A surface that mixes charged and greasy groups poses a double problem for a binder. Carboxylates and amides give up water reluctantly and need polar partners when buried, while hydrocarbon must be covered by side chains of matching shape. The site considered here, on a stress responsive protein from Planctomycetota, had both: helices rich in aspartate and glutamine lay beside an isoleucine, a loop tryptophan and the valines of a strand.

The target sequence was: MLSHAVYFTMKDKGSIKSLIESCRTHLTNHPGVLSFAVGTCASEYDRQVNDRDFDVALEIIFESHAAHDTYQTSDRHQQFIADNAEKWAQVRVFDVDVDTLERN

The starting design, a helical minibinder of 89 residues, was: SNLSFREATDAVADAFYEALKNKDFDEFLRRVERAGAKEMFDFLFGGSEAGAAQFFDVFLRQGMSREEIRALLRRFARRAREARERRRR

The predicted pose of the binder on its target:
């Protein structure tokens, strides 16, 4: 089970909404996805330990590394990159081997 | 650089394949520069090494051949060009 989290800093903040729409269009409904979330920085949480240096966060939990790898090379993921990569000032990726997932 | 769109795309794909032999992403980046394919790299990945590193890791895990990597990147390059052509100025 793999958590794949991607934090985007945009070159132009006016593109935040279009990036989120593109995530919904291209990155939902992939095989082997257990959880899909996309959103913006919740900047009201401003403690020193809060990293707020991003505009859009994409957080996906895949059932396996194989499901993640299929997603990465999929036509829809390639289209997402093709449409949006020029808009990114920075992309940070955090991949986690998930030990525990609790549903409630 | 004197590379056509397809030649530059294949140069990036070949840089991936050759760097996989040593499991060395920095070698991929050096090979892209050496092949004169930096503009194609920027075109495909928007100047982001993170996206290319993700492809590199997947290619390693799947044991992809040169021909498979070329085919994937040709499709990706075509999509990226079509996306640019749809934008209005």
């Amino acid at each position: 089970m793999l958590s794949h989290a991607v934090y985007f800093t945009m070159k132009d903040k006016g593109s935040i909404k279009s990036l989120i729409e593109s995530c919904r269009t291209h990155l939902t409904n992939h095989p082997g996805v257990l959880s899909f979330a996309v959103g913006t920085c919740a900047s009201e949480y401003d403690r020193q330990v809060n990293d707020r240096d991003f505009d859009v966060a994409l957080e996906i939990i895949f059932e396996s590394h194989a499901a993640h790898d299929t997603y990465q090379t999929s036509d829809r993921h390639q289209q997402f990159i093709a449409d949006n990569a020029e808009k990114w000032a920075q992309v940070r990726v955090f991949d986690v081997d998930v030990d525990t997932l609790e549903r409630n | 650089s004197n590379l056509s769109f397809r030649e530059a795309t294949d140069a990036v794909a070949d840089a991936f394949y050759e760097a996989l032999k040593n499991k060395d992403f920095d070698e991929f980046l050096r090979r892209v520069e050496r092949a004169g394919a930096k503009e194609m790299f920027d075109f495909l990945f928007g100047g982001s090494e993170a996206g290319a590193a993700q492809f590199f890791d997947v290619f390693l895990r799947q044991g992809m051949s040169r021909e498979e990597i070329r085919a994937l990147l040709r499709r990706f390059a075509r999509r990226a060009r079509e996306a640019r052509e749809r934008r209005r100025r």

All structures and outcomes here came from computer prediction, and none was measured in an experiment. The binder met the target through its fourth and fifth helices. Each mutant was made from, and compared with, the current lead, meaning the best design so far. Mutations were always in the binder.

The first mutant changed arginine 75 to histidine and arginine 87 to tyrosine, both in helix 5. Arg75 had grazed target Asp75 and Gln78, while Arg87 formed a salt bridge with target Glu86 and a hydrogen bond to the backbone of target Asp83. The pair was predicted to be harmful. The mutant could not be placed reliably on the target. Loss of the Arg87 contacts may have contributed, but neither mutation was tested alone.

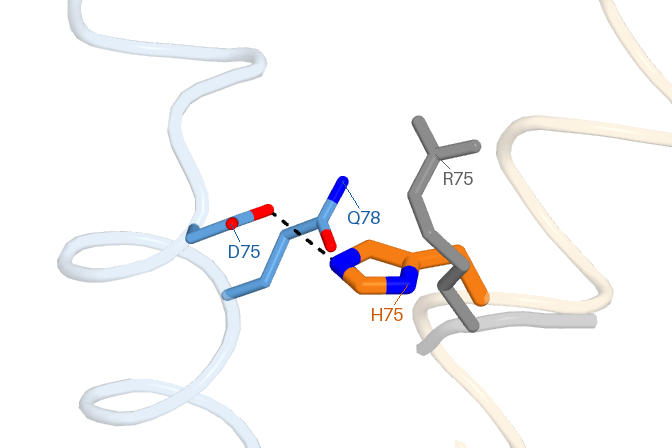
Arginine 75 to histidine is shown near target Asp75 and Gln78, with the old side chain gray, the new one orange and target residues blue. Throughout, dashed lines are the polar contacts of just the one model drawn; the text counts only contacts that most of the models share.

The next combined valine 58 to histidine with arginine 87 to methionine. Val58, in helix 4, had rested against target Asp69 and Gln72, and Arg87 had engaged target Asp83 and Glu86. This combination was also predicted to be harmful, and its binding geometry was uncertain. Crowding by the histidine ring or removal of the salt bridge could have been responsible.

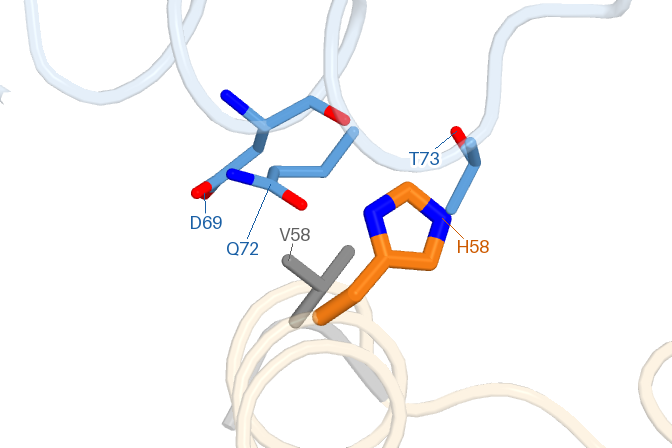
Valine 58 to histidine is overlaid on the earlier design's pose, beside target Asp69, Gln72 and Thr73.

Serine 48 to histidine altered a loop residue that had only brushed target Val91. The mutation was predicted to be helpful, and this mutant became the current lead. His48 lay against target Trp88 and Ala89 and hydrogen bonded to the Trp88 backbone. The larger polar ring probably bridged a gap that serine could not, outweighing the packing lost between binder Gln54 and target Val93 and between binder Ala80 and target Ala82.

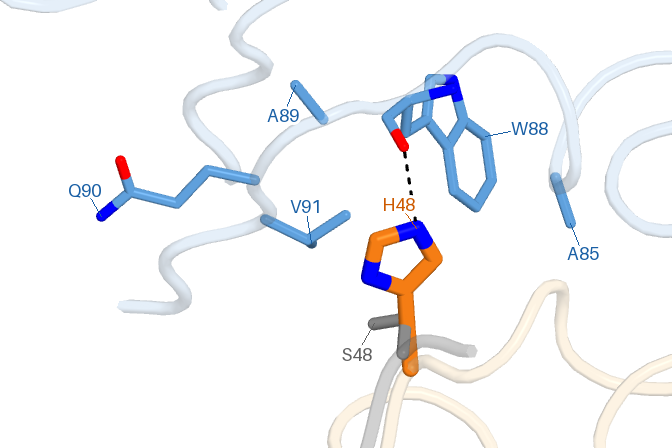
Serine 48 to histidine is shown with target Trp88, Ala89 and Val91.

In helix 5, arginine 79 to methionine replaced a residue that lay along target Asp75, Gln78 and Gln79, with a salt bridge to the aspartate and a hydrogen bond to Gln78. Predicted to be helpful, it was carried forward. Met79 kept the packing without the polar bonds. This suggested that the position mainly needed a nonpolar surface, which methionine supplied without the cost of stripping water from a charge.

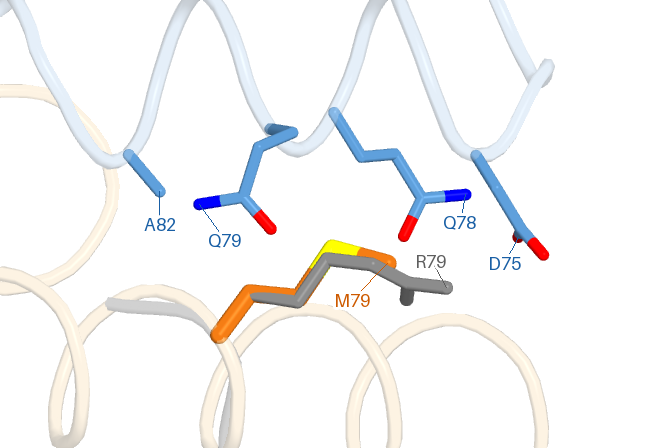
Arginine 79 to methionine is shown with target Asp75, Gln78 and Gln79.

Phenylalanine 55 to serine, in helix 4, came together with arginine 86 to glutamine, in helix 5. Phe55 had covered target Ile81, and Arg86 had paired with target Asp83. The result was predicted to be very harmful. Neither new residue held a steady contact, and binder Ala50 and Val58 lost packing on target Val91 and Thr73, respectively, although binder His48 and Gln62 gained contacts. Losing either the hydrophobic cover or the salt bridge could have been costly.

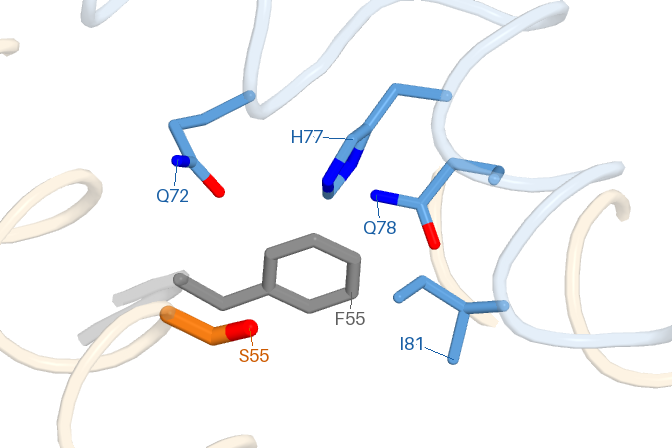
Phenylalanine 55 to serine is shown with target Gln72, His77, Gln78 and Ile81.

Phenylalanine 76 to tryptophan enlarged a helix 5 residue seated among target Gln78, Ile81 and Ala82. It was predicted to be harmful. Trp76 retained only Gln78, and binder Ala50 and Val58 again lost packing. The indole was probably too bulky to settle against the nonpolar part of this patch.

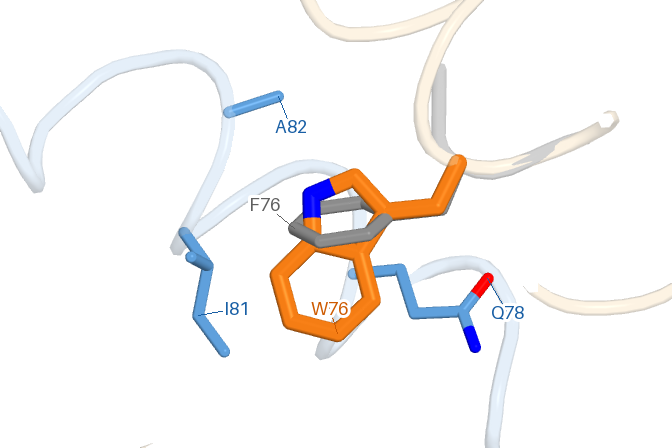
Phenylalanine 76 to tryptophan is shown with target Gln78, Ile81 and Ala82.

One helical turn away, leucine 72 to glutamine changed a side chain that leaned on target Thr73 and Gln78. This too was predicted to be harmful. The new glutamine still touched Gln78 and hydrogen bonded to the Thr73 backbone, but that bond apparently did not repay the exchange of hydrocarbon for a partly buried amide.

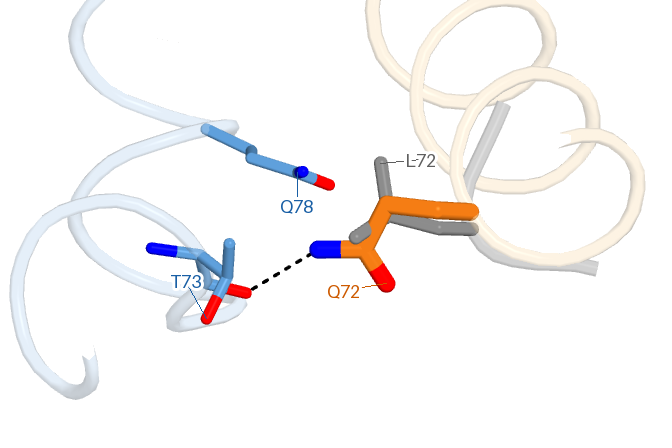
Leucine 72 to glutamine is shown with target Thr73 and Gln78.

Arginine 75 to tyrosine followed. In the current lead, binder Arg75 formed a salt bridge with target Asp75. The mutation was predicted to be very harmful, and no dependable arrangement of the complex emerged. A rigid ring may have been a poor partner for the aspartate.

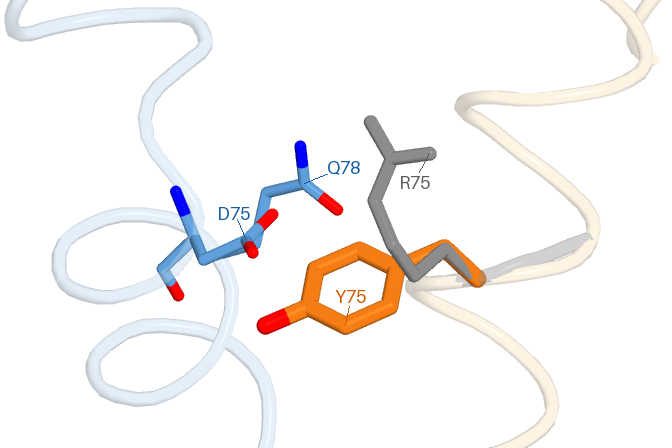
Arginine 75 to tyrosine is overlaid on the earlier design's pose, beside target Asp75 and Gln78.

Arginine 75 to glutamine replaced the same partner of target Asp75 with a neutral amide. It was likewise predicted to be very harmful, and the binder's position was again unresolved. No contacts could be read, but polarity alone seemed insufficient here.

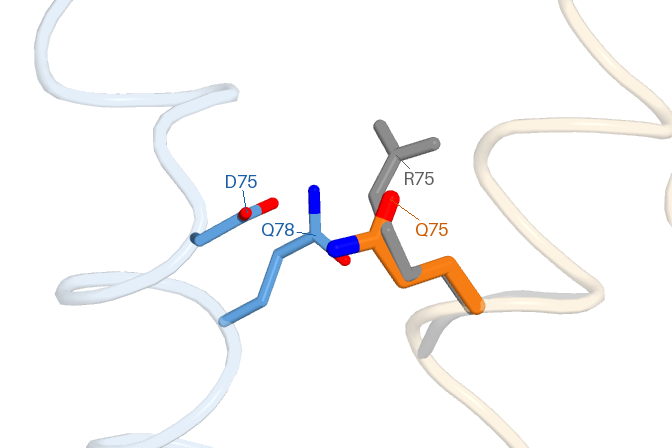
Arginine 75 to glutamine is overlaid on the earlier design's pose, beside target Asp75 and Gln78.

Back in the loop, histidine 48 to tyrosine exchanged the ring that touched target Trp88 and Ala89 and bonded to the Trp88 backbone. The exchange was predicted to be harmful. Tyr48 reached target Ile81, Trp88 and Val91 but made no backbone bond. Binder Gln54 also lost its hydrogen bond to target Gln72, and binder Ala50 left target Val91. Added aromatic surface apparently could not replace well-placed polar bonds.

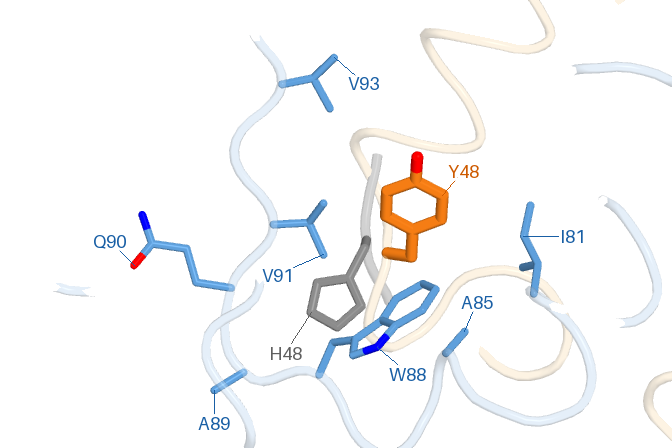
Histidine 48 to tyrosine is shown with target Ile81, Trp88, Ala89 and Val91.

Another mutant joined arginine 75 to asparagine with phenylalanine 76 to leucine. Arg75 had paired with target Asp75, and Phe76 had sat against target Gln78, Ile81 and Ala82. Together the mutations were predicted to be helpful, and both entered the current lead. Asn75 hydrogen bonded to Asp75, and Leu76 kept the phenylalanine's partners. Binder Gln54 and Arg87 gained packing on target Val93 and Glu86, respectively. The smaller side chains may have let the helix seat better while still engaging the aspartate, though their separate contributions were unknown.

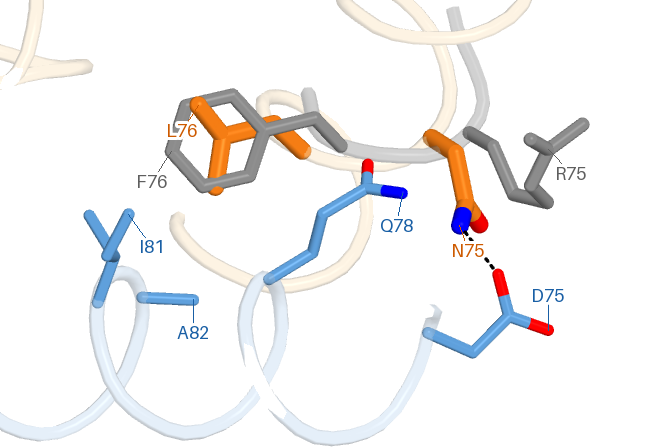
Arginine 75 to asparagine and phenylalanine 76 to leucine are shown with target Asp75, Gln78, Ile81 and Ala82.

Leucine 44 to phenylalanine involved a helix 3 residue at the fringe of target Ile81 and Ala85. It was predicted to be very harmful. Phe44 was just as peripheral, so the contacts did not explain the result. The ring might have disturbed the binder's own packing.

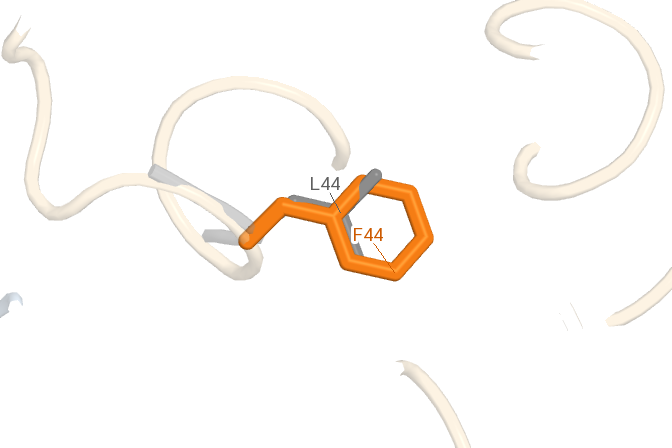
Leucine 44 to phenylalanine is shown, with no target residue near enough to be drawn.

Asparagine 75 to tyrosine was then paired with arginine 84 to histidine, both in helix 5. Asn75 had bonded to target Asp75, and Arg84 had formed a salt bridge with target Glu86. The two were predicted to be very harmful, and the binder adopted a different pose. Tyr75 lay against target Asp75, Gln78 and Gln79, hydrogen bonding to the last, while His84 had no lasting contact. Giving up the polar bond to either carboxylate could have mattered.

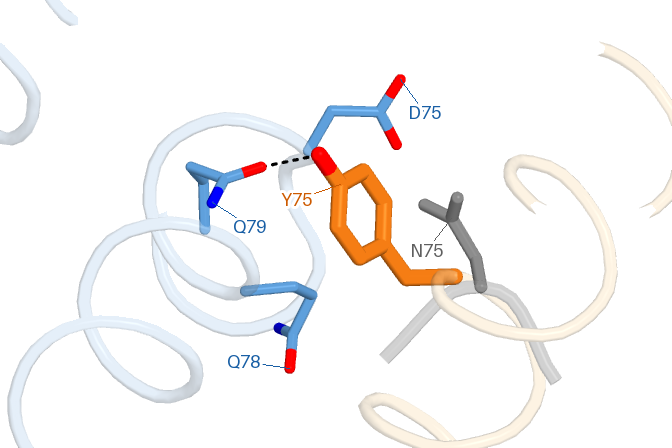
Asparagine 75 to tyrosine is shown with target Asp75, Gln78 and Gln79.

Methionine 79 to leucine varied the residue that now rested on target Gln78 and Gln79. It was predicted to be harmless but brought no clear gain, so methionine stayed. Leu79 touched the same glutamines, consistent with a need for nonpolar packing. Binder Asn75 and the Leu76 backbone gained hydrogen bonds to target Gln78, perhaps offsetting the packing that binder His48 and Gln54 lost on the target strand.

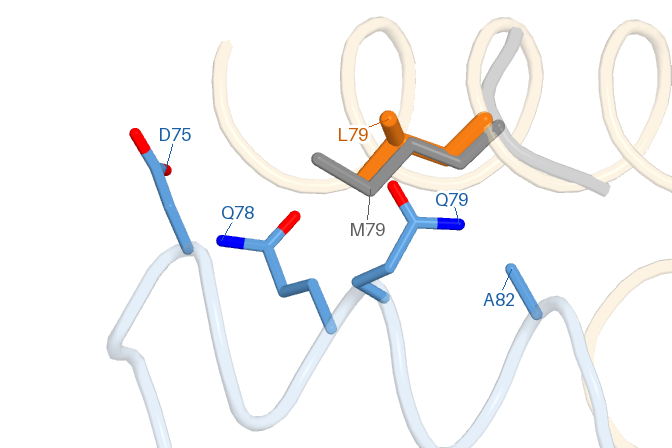
Methionine 79 to leucine is shown with target Asp75, Gln78, Gln79 and Ala82.

Phenylalanine 55 to leucine was combined with methionine 79 to aspartate. Phe55 had contacted target Ile81, and Met79 target Gln78 and Gln79. The combination was predicted to be very harmful and left no trustworthy pose. A carboxylate near target Asp75 could have been repelled, and leucine may have covered Ile81 less well, but these effects could not be separated.

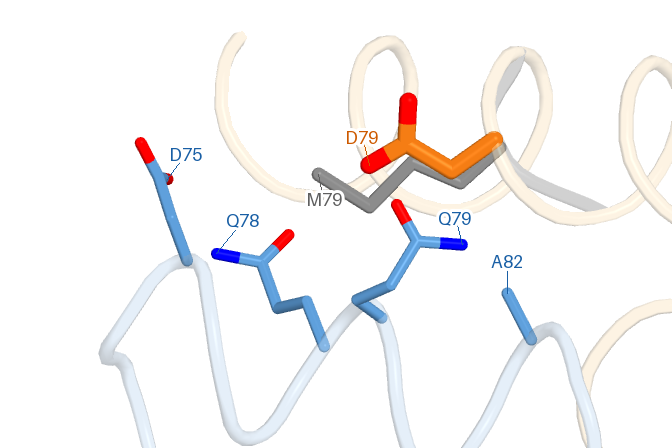
Methionine 79 to aspartate is overlaid on the earlier design's pose, beside target Asp75, Gln78 and Gln79.

Glutamine 54 to aspartate, in helix 4, accompanied alanine 83 to lysine, in helix 5. Gln54 had hydrogen bonded to target His4 and Gln72 and touched target Val93, while Ala83 abutted target Asp83. These mutations were predicted to be very harmful. Asp54 still touched Gln72, but it lost the hydrogen bonds and placed its charge near target Asp95. Lys83 met Asp83 without a salt bridge, and binder Arg86 lost its own bridge to that residue. Either disturbance was a plausible cause.

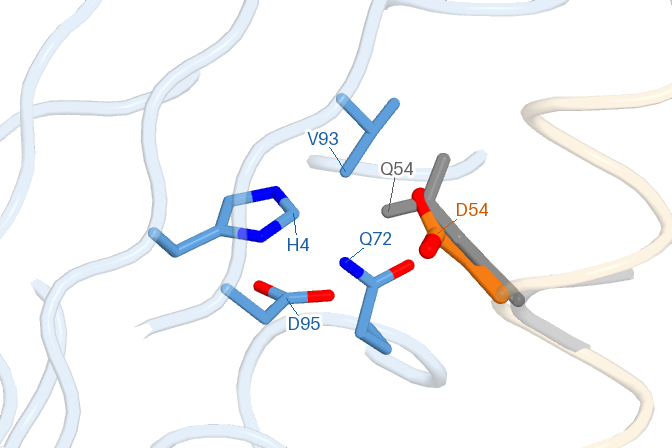
Glutamine 54 to aspartate is shown with target His4, Gln72, Val93 and Asp95.

Glycine 51 to valine added a side chain at a helix 4 position with no consistent target contact. It was predicted to be helpful and was kept in the current lead. Val51 nestled against target Ile81 and Trp88, and binder His48 gained a hydrogen bond to the backbone of target Ala85, although binder Ala50 parted from target Val91. Valine probably filled an empty hydrophobic space, and replacing glycine may also have steadied the helix.

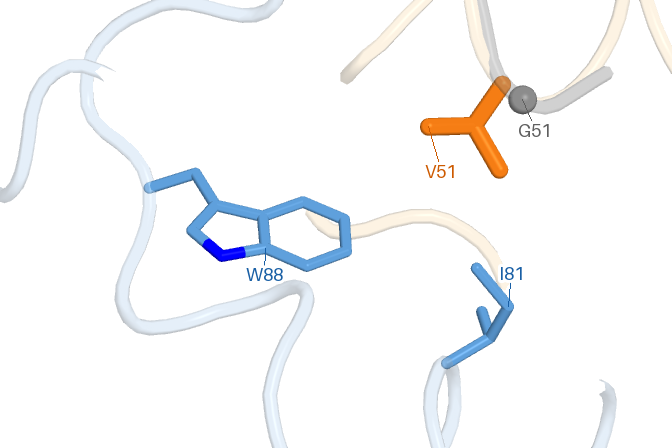
Glycine 51 to valine is shown with target Ile81 and Trp88.

Farther along helix 4, glutamine 62 to tyrosine replaced a residue lying against target Asp69. The mutation was predicted to be harmful. Tyr62 kept that contact and hydrogen bonded to the backbone of target Thr70, while binder Val58 gained packing on target Thr73. These added contacts did not account for the decline.

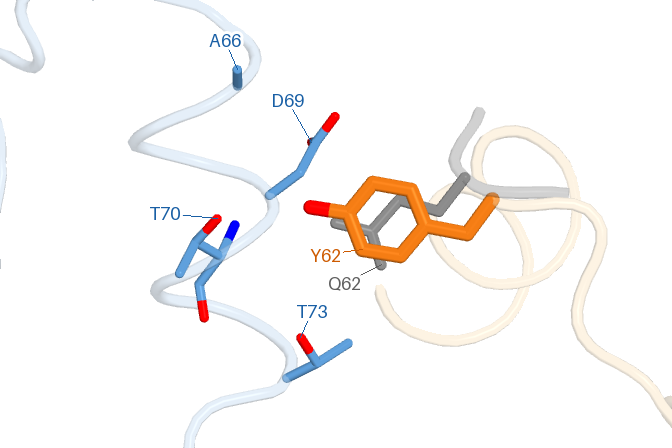
Glutamine 62 to tyrosine is shown with target Ala66, Asp69, Thr70 and Thr73.

The best design overall carried serine 48 to histidine, glycine 51 to valine, arginine 75 to asparagine, phenylalanine 76 to leucine and arginine 79 to methionine. It was predicted to be far better than the start, with a confidently modelled interface.

Its sequence was: SNLSFREATDAVADAFYEALKNKDFDEFLRRVERAGAKEMFDFLFGGHEAVAAQFFDVFLRQGMSREEIRALLRNLARMAREARERRRR

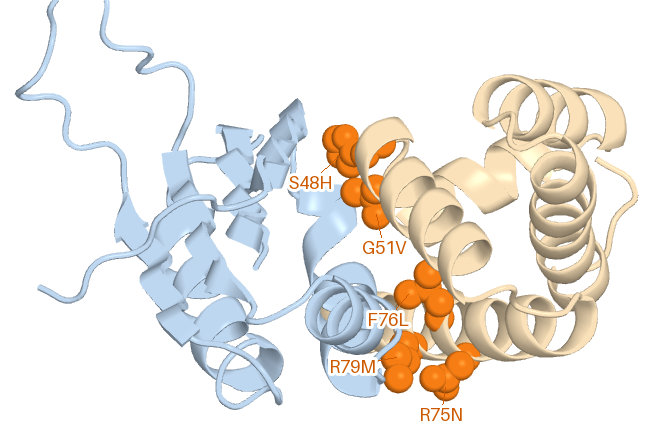
The final complex is shown with the target pale blue, the binder pale orange and the side chains that differ from the start as orange spheres.

For this target, the predictions favored a closely fitted nonpolar center, with binder Val51 against target Ile81 and Trp88, and binder Leu72, Leu76 and Met79 around target Gln78. Leucine served about equally well at position 79. Binder Phe55 seemed worth retaining, although it was changed only in double mutants. Around this center they favored well-placed polar groups: binder His48 against the target backbone at Ala85 and Trp88, binder Gln54 against target His4 and Gln72, and binder Asn75, in company with Leu76, against target Asp75. Binder arginines 61, 84, 86 and 87 supplied opposite charges for target Asp69, Asp83 and Glu86, though none was tested alone.

In the binder, the predictions disfavored phenylalanine at 44, tyrosine at 48, 62 or 75, tryptophan at 76, and glutamine at 72 or 75. On the weaker evidence of double mutants, they also disfavored aspartate at 54 or 79, near the target's own carboxylates. Overall, they preferred moderately sized side chains that matched the local surface to larger rings, even when those rings added contacts.